The binder covers a largely helical surface of its target, a DUF4287 domain-containing protein, where exposed aromatic side chains lie among polar ones. In the starting model, it also reaches onto neighbouring strands and loops. The binder is a 67-residue helical miniprotein. Every structure and binding effect described here is predicted by computation, and none has been measured.

Target sequence: MAIKSSNLAAIAKATGIEWDQWCSKLRAGGADKLTHKQIAELAFTHIPPAVDNPGWWAQSVAVAYEQQISRRLPGQAQDGTFQGSVSSTIDADLDTALERWVVCVQGRNEFNGHKLSEPARTSGSERWRYWRADFSDGTKAQVDIGLKGEKSSVAINITKAETPEQVSEWKSFWRQILAEFKG

Starting binder: SRLERIKEKLLEFMEESDNDWSRLIFRDFIRELEERIENEENEEEIREEFQEMISAEFPDQYEEIVQ

Predicted starting complex, target first:
């Protein structure tokens, strides 16, 4: 399973320590037998004092090391499932945006080749509108509609996917739906 | 934006935490997120990266922060 190469370059640039040097430091500290938190704490001790946001980079190093030693996959959540997000902006208020979304999707009995496990649900609060769906493949979608200046943001969060390939398929599908939604 | 809501949740948990390590990590997550928003980086990529990072260090708070 590959590490995302842009993350390794960002770590090296921010810390001034090349990735092979990070691996040597962590391996020497016994990182293969440590928890995530212990790896992050170990990495933190090696972050040069001039580095901004050293806790962020310690966490980045820990996640990347765990991916290299195959303890985690990119995009994997704590429960072992995968997640992804797609978003867009629409020139409408919250209620209009939710109404347009519902109209766009209400005629579908199939999403990305999967049926709804139950009828989709809407809800809201003063500042948010939500649309939620559970699919027959076990995945979930939550559409968050929130204010963005005089427009609305529309963000779709995909969760509970069994594989990163399923997330990629769902992202492609939701991008197509967002394009139709915007007209 | 959803990123602003995630930032607000990180701040809430930082304020409630009595663990120095956790407070430091929340602080630096907030700082990094603020920088990414200011630089107008891709919101989808930011959300995915931050959710991955939050899940790794704060698994018990993860769902509340990202929903």

Each candidate is made from the working design, the best one so far, and compared with it. Mutations are always in the binder.

What happens when serine 1 goes to histidine and glutamate 52 to phenylalanine?

Result: The predicted effect is strongly negative. The binder's first residue only grazes the target either way. In helix 3, Phe52 gains packing against target Ile3 and Val63 but cannot make the glutamate's hydrogen bonds to target Gln67 and the Gly75 backbone. That trade may be the cost, though the mutations are not tested separately.

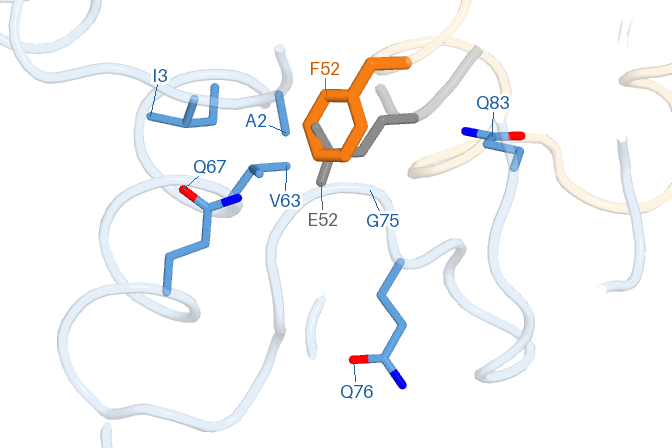
Glutamate 52 to phenylalanine near target Ile3, Val63, Gln67 and Gly75, with the old side chain gray, the new one orange and target residues blue. Here and below, any dashes link polar atoms that lie close in one sampled model; some don't hold up in repeat predictions, and the text doesn't count them.

How does the binder fare with glutamate 32 to glutamine and methionine 53 to leucine?

Result: It is predicted to bind better, and this candidate becomes the working design. In helix 2, Gln32 keeps the hydrogen bond to target Asn53 and the contact with target Trp56. In helix 3, Leu53 rests against target Trp56, Gln59, Ser60 and Val63, as methionine did. Removing a charge near the tryptophan could help, as could leucine's lower flexibility, but the contacts do not tell us which matters.

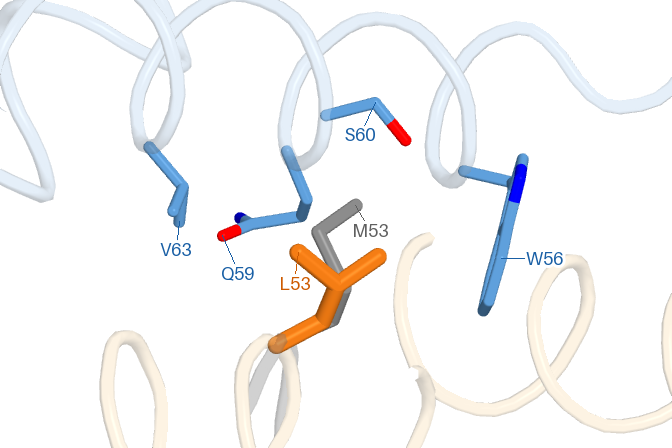
Methionine 53 to leucine beside target Trp56, Gln59, Ser60 and Val63.

What about leucine 24 to isoleucine with serine 55 to threonine?

Result: The pair is predicted to be very harmful. Ile24 still touches target Phe44, and Thr55 turns a glancing contact into packing on target Ala77 and Gln83, hydrogen bonding to the latter. These contacts do not explain the loss. Both new side chains branch at the beta carbon, which may sit poorly in their helices.

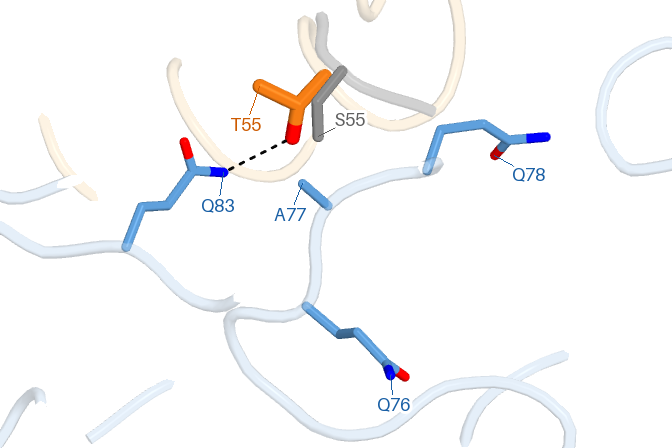
Serine 55 to threonine near target Ala77 and Gln83.

Suppose glutamate 44 goes to aspartate and alanine 56 to methionine: what follows?

Result: Predicted binding is far worse. The shorter Asp44 gives up a salt bridge to target Arg175 and hydrogen bonds to target Ser87 instead. Alanine lay against target His36, while Met56 also reaches target Val63 and Arg72. Its bulk may crowd helix 3, since binder Glu52 and Leu53 both lose some packing.

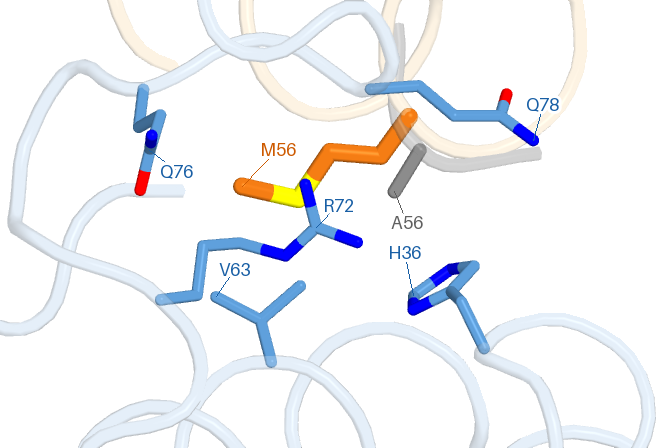
Alanine 56 to methionine among target His36, Val63 and Arg72.

How does the target respond to arginine 47 to phenylalanine and glutamate 48 to aspartate?

Result: The mutations are predicted to be harmless, but bring no gain and are not kept. Phe47 replaces a hydrogen bond to target Asn157 with packing on that residue and target Ser85. Asp48 preserves the bond to the Ser85 backbone and the salt bridge to target Lys171, suggesting that a shorter acid can do this job.

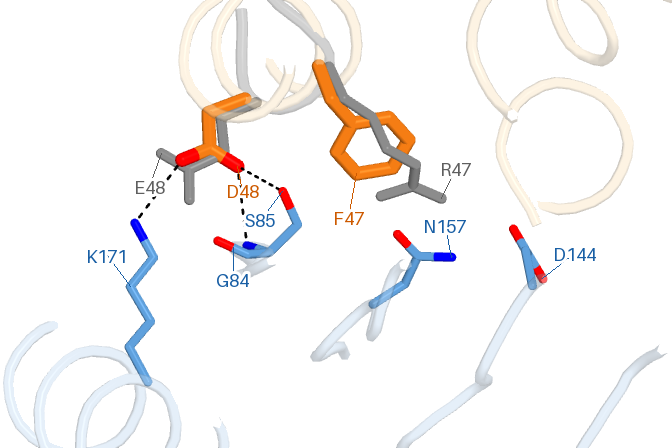
Arginine 47 to phenylalanine and glutamate 48 to aspartate near target Ser85, Asn157 and Lys171.

What does phenylalanine 50 to leucine do on its own?

Result: The predicted effect is positive, and Leu50 joins the working design. Both side chains lean on target Trp56 from helix 3, so an aromatic partner is evidently not required here. The smaller leucine may fit more comfortably between the tryptophan and the binder's own helices.

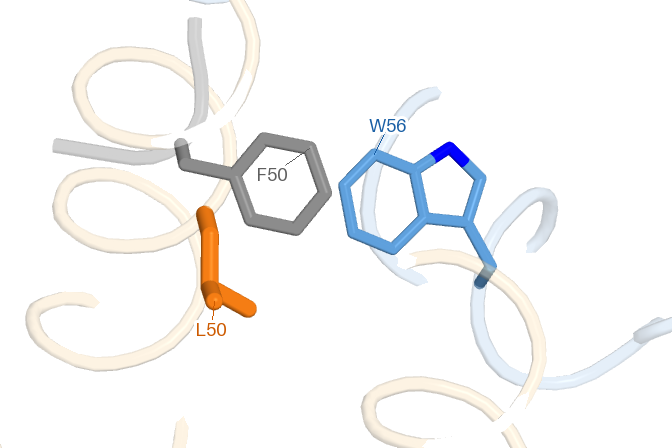
Phenylalanine 50 to leucine against target Trp56.

And glutamate 12 to isoleucine?

Result: The predicted effect is neutral, so the working design stays. Neither side chain at this helix 1 position makes lasting contact with the target, which probably explains why exchanging a charge for a hydrocarbon matters so little.

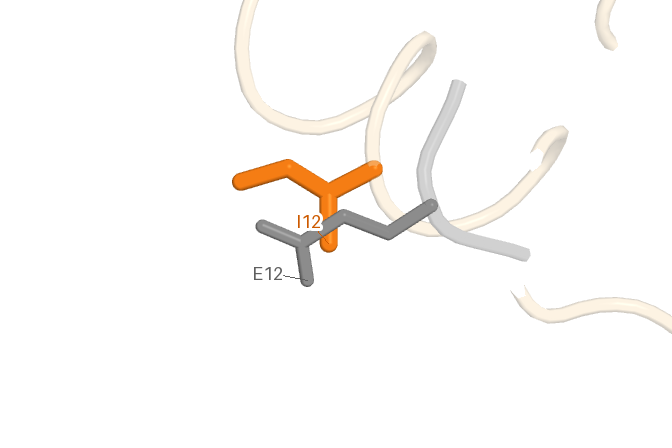
Glutamate 12 to isoleucine, with no target residue near enough to show.

What comes of aspartate 20 to glycine together with alanine 56 to glycine?

Result: This candidate is predicted to bind worse. Binder position 20 has no stable target contact before or after. Gly56 lacks the methyl group that touched target His36, and neighbouring binder Glu57 loses its hydrogen bond to that histidine. Glycine's flexibility may also loosen either helix.

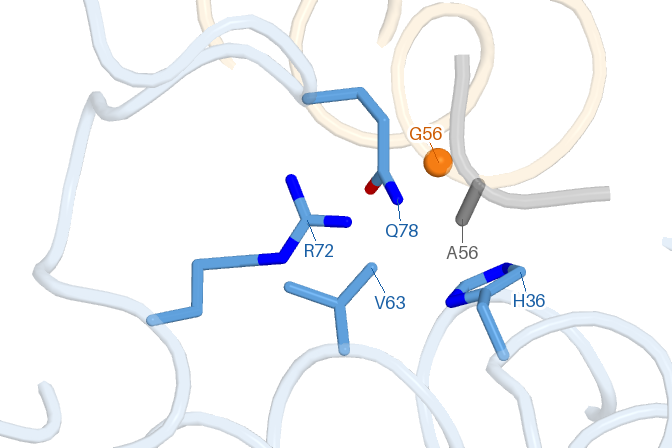
Alanine 56 to glycine near target His36, Val63 and Arg72.

Does glutamate 49 to glutamine change anything?

Result: The mutation is predicted to be harmless and is not carried forward. Gln49 lies against target Trp56 just as glutamate did, so this contact seems to depend on the side chain's shape more than its charge.

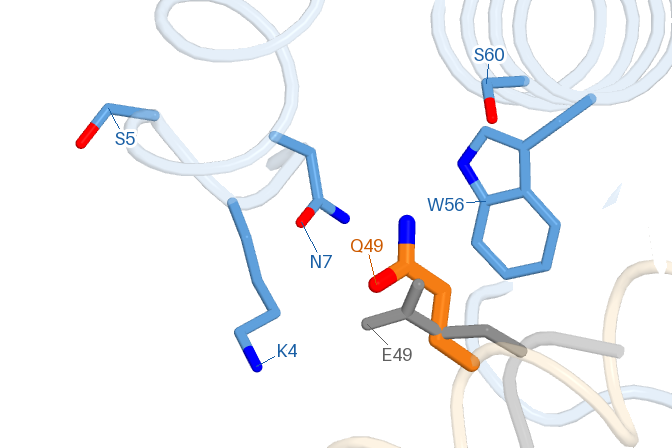
Glutamate 49 to glutamine beside target Trp56 and Ser60.

What does alanine 56 to glycine do by itself?

Result: The predicted effect is negative. Packing on target His36 again fades, and binder Glu57 again loses its bond to that residue. This mutation is therefore enough to incur a penalty without the one at position 20. Alanine probably both fills a small space and steadies the end of helix 3.

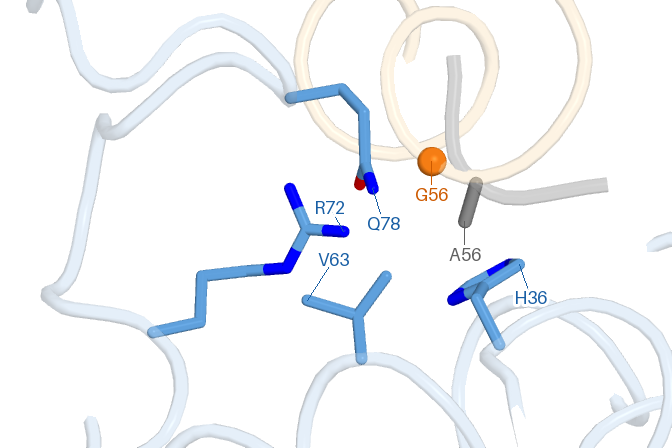
Alanine 56 to glycine alone, near target His36, Val63 and Arg72.

How do glutamine 32 to arginine and glutamate 57 to lysine play out?

Result: The binder is predicted to bind far worse, and it cannot be placed reliably on the target, so its new contacts are unknown. Gln32 had hydrogen bonded to target Asn53, and Glu57 to target His36 and Gln59. Lysine cannot accept hydrogen bonds and would put positive charge near target Lys37, but the arginine could also be responsible.

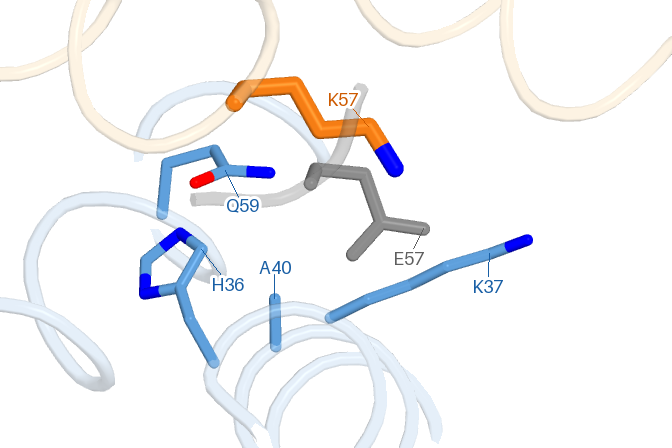
Glutamate 57 to lysine near target His36, Lys37 and Gln59.

What if alanine 56 goes to glutamine and glutamate 57 to valine?

Result: The predicted effect is large and negative. Gln56 touches target Val63 in place of His36. Val57 still meets target Gln59 but has no polar group to continue the glutamate's hydrogen bonds. Neither position now holds target His36, a plausible source of the loss.

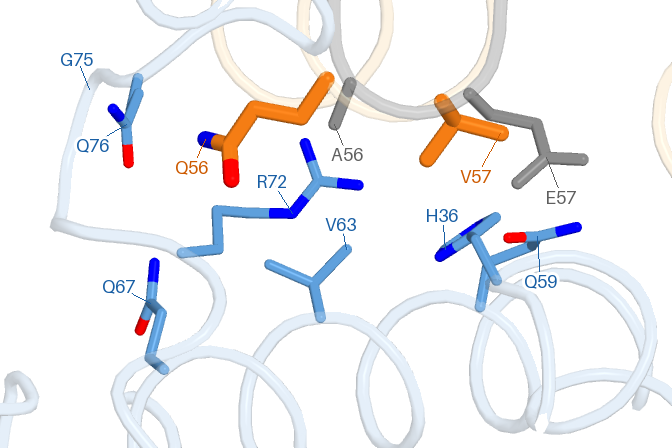
Alanine 56 to glutamine and glutamate 57 to valine near target His36, Gln59 and Val63, with the old binder overlaid on the new pose.

How about leucine 50 to proline with alanine 56 to glutamine?

Result: Together they are predicted to be severely harmful, and no trustworthy binding arrangement emerges. Leucine had rested on target Trp56 and alanine on target His36. Proline lacks the backbone hydrogen a helix needs and may distort helix 3, although glutamine's share cannot be separated.

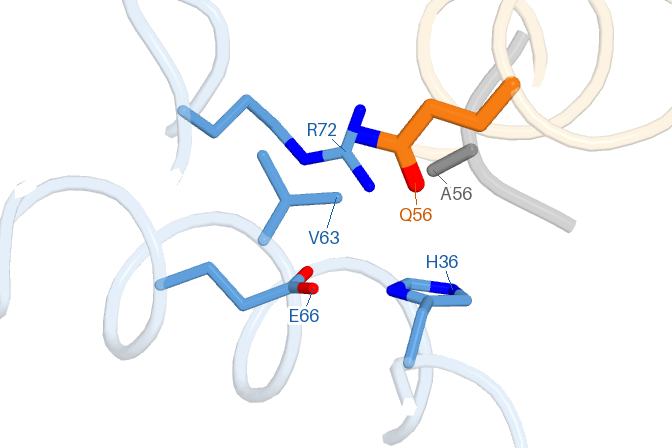
Alanine 56 to glutamine near target His36, Val63 and Arg72, with the variant overlaid on the earlier pose.

Where do leucine 50 to isoleucine and glutamate 57 to asparagine lead?

Result: They lead to much worse predicted binding. Ile50 stays against target Trp56. The shorter, uncharged Asn57 retains a hydrogen bond to target Gln59 but no longer reaches His36. Glutamate's length may be what bridges those two residues, though isoleucine's branching could contribute too.

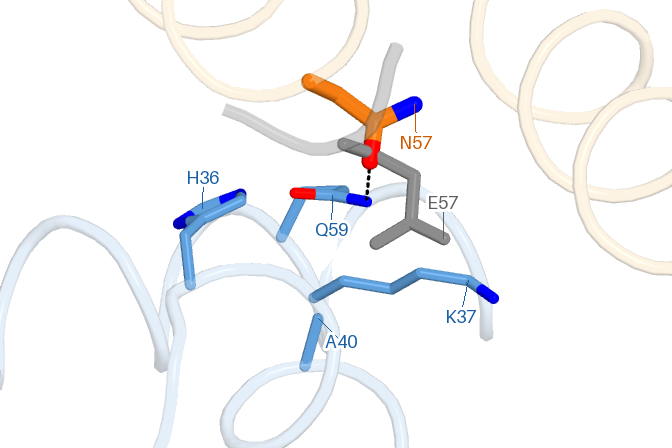
Glutamate 57 to asparagine near target His36, Lys37 and Gln59.

What is the effect of methionine 14 to tyrosine?

Result: Predicted binding is essentially unchanged, and the mutation is left behind. Neither residue at this helix 1 position stays in touch with the target, and the binder appears to accommodate the ring.

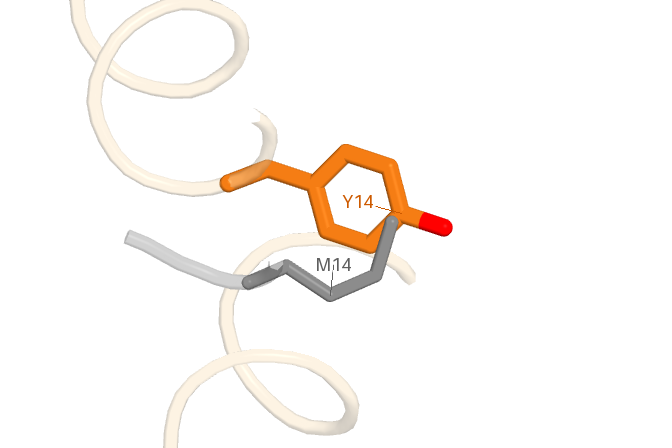
Methionine 14 to tyrosine, with no target residue close enough to appear.

What happens with aspartate 28 to glutamine and arginine 47 to glycine?

Result: The combination is predicted to be harmful. In helix 2, Gln28 preserves the aspartate's packing on target Asn53 and Gly55 and its bond to the Gly55 backbone. Gly47 abandons hydrogen bonds to target Ser85 and Asn157. Since an earlier candidate tolerated phenylalanine at 47, lost bulk or helix stability is a likelier explanation than those bonds alone.

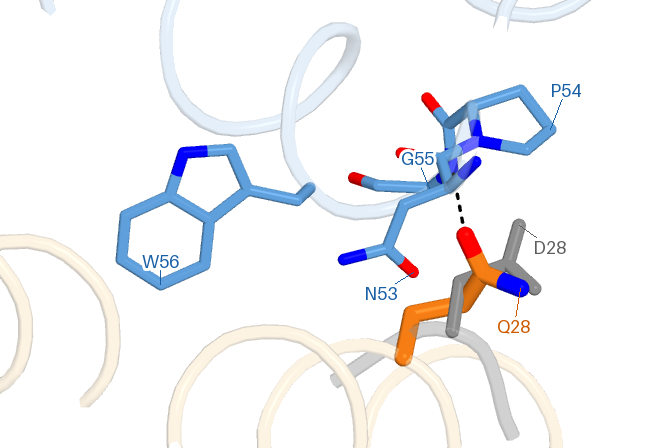
Aspartate 28 to glutamine beside target Asn53 and Gly55.

And leucine 33 to alanine with glutamate 35 to lysine?

Result: The pair is predicted to be helpful and enters the working design. Binder position 33 has no persistent target contact in either form. Along the same helix, Lys35 exchanges a hydrogen bond to target Asn53 for a salt bridge with target Asp52. Facing that acidic loop residue with a positive charge plausibly helps, though the alanine may play a part.

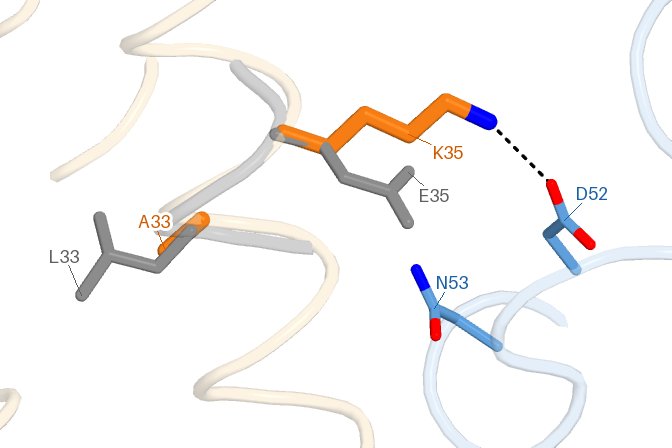
Leucine 33 to alanine and glutamate 35 to lysine near target Asp52 and Asn53, with the old binder overlaid on the new pose.

This candidate is the best overall. It carries Gln32, Ala33, Lys35, Leu50 and Leu53, has a confidently modelled interface, and is predicted to bind far better than the starting binder.

Final binder: SRLERIKEKLLEFMEESDNDWSRLIFRDFIRQAEKRIENEENEEEIREELQELISAEFPDQYEEIVQ

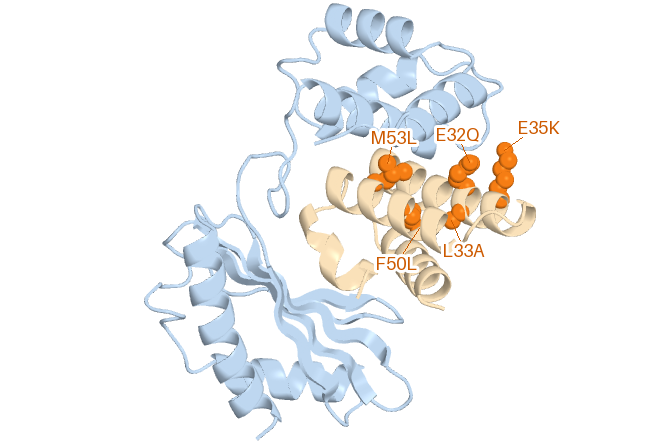
The final complex, with the target pale blue, the binder pale orange and the side chains that differ from the start as orange spheres.

What, then, does this target want? The predictions favor an interface carried by binder helices 2 and 3. Around target Trp56, they favor leucines at binder positions 50 and 53, alongside Phe29 and Gln32. Binder Trp21 and Leu24 cover target Phe44, and Ile25 meets target Gly55 and Gln59, although the need for these hydrophobic residues is never tested singly.

At the edges, the predictions favor matched polar partners: binder Asp28 for the target Gly55 backbone, Gln32 for target Asn53, Lys35 for target Asp52 and Glu52 for target Gln67. By target His36, they favor a small alanine at binder position 56 and a long acid at 57, which also reaches target Gln59 and Lys37.

The predictions argue against glycine at binder position 56. Less directly, because these mutations come in pairs, they also argue against bulk at 56, replacing Glu57, an aromatic ring at 52, and proline or new beta-branched residues in the contacting helices. Binder positions 12, 14 and 49 tolerate the substitutions tried, with no predicted gain.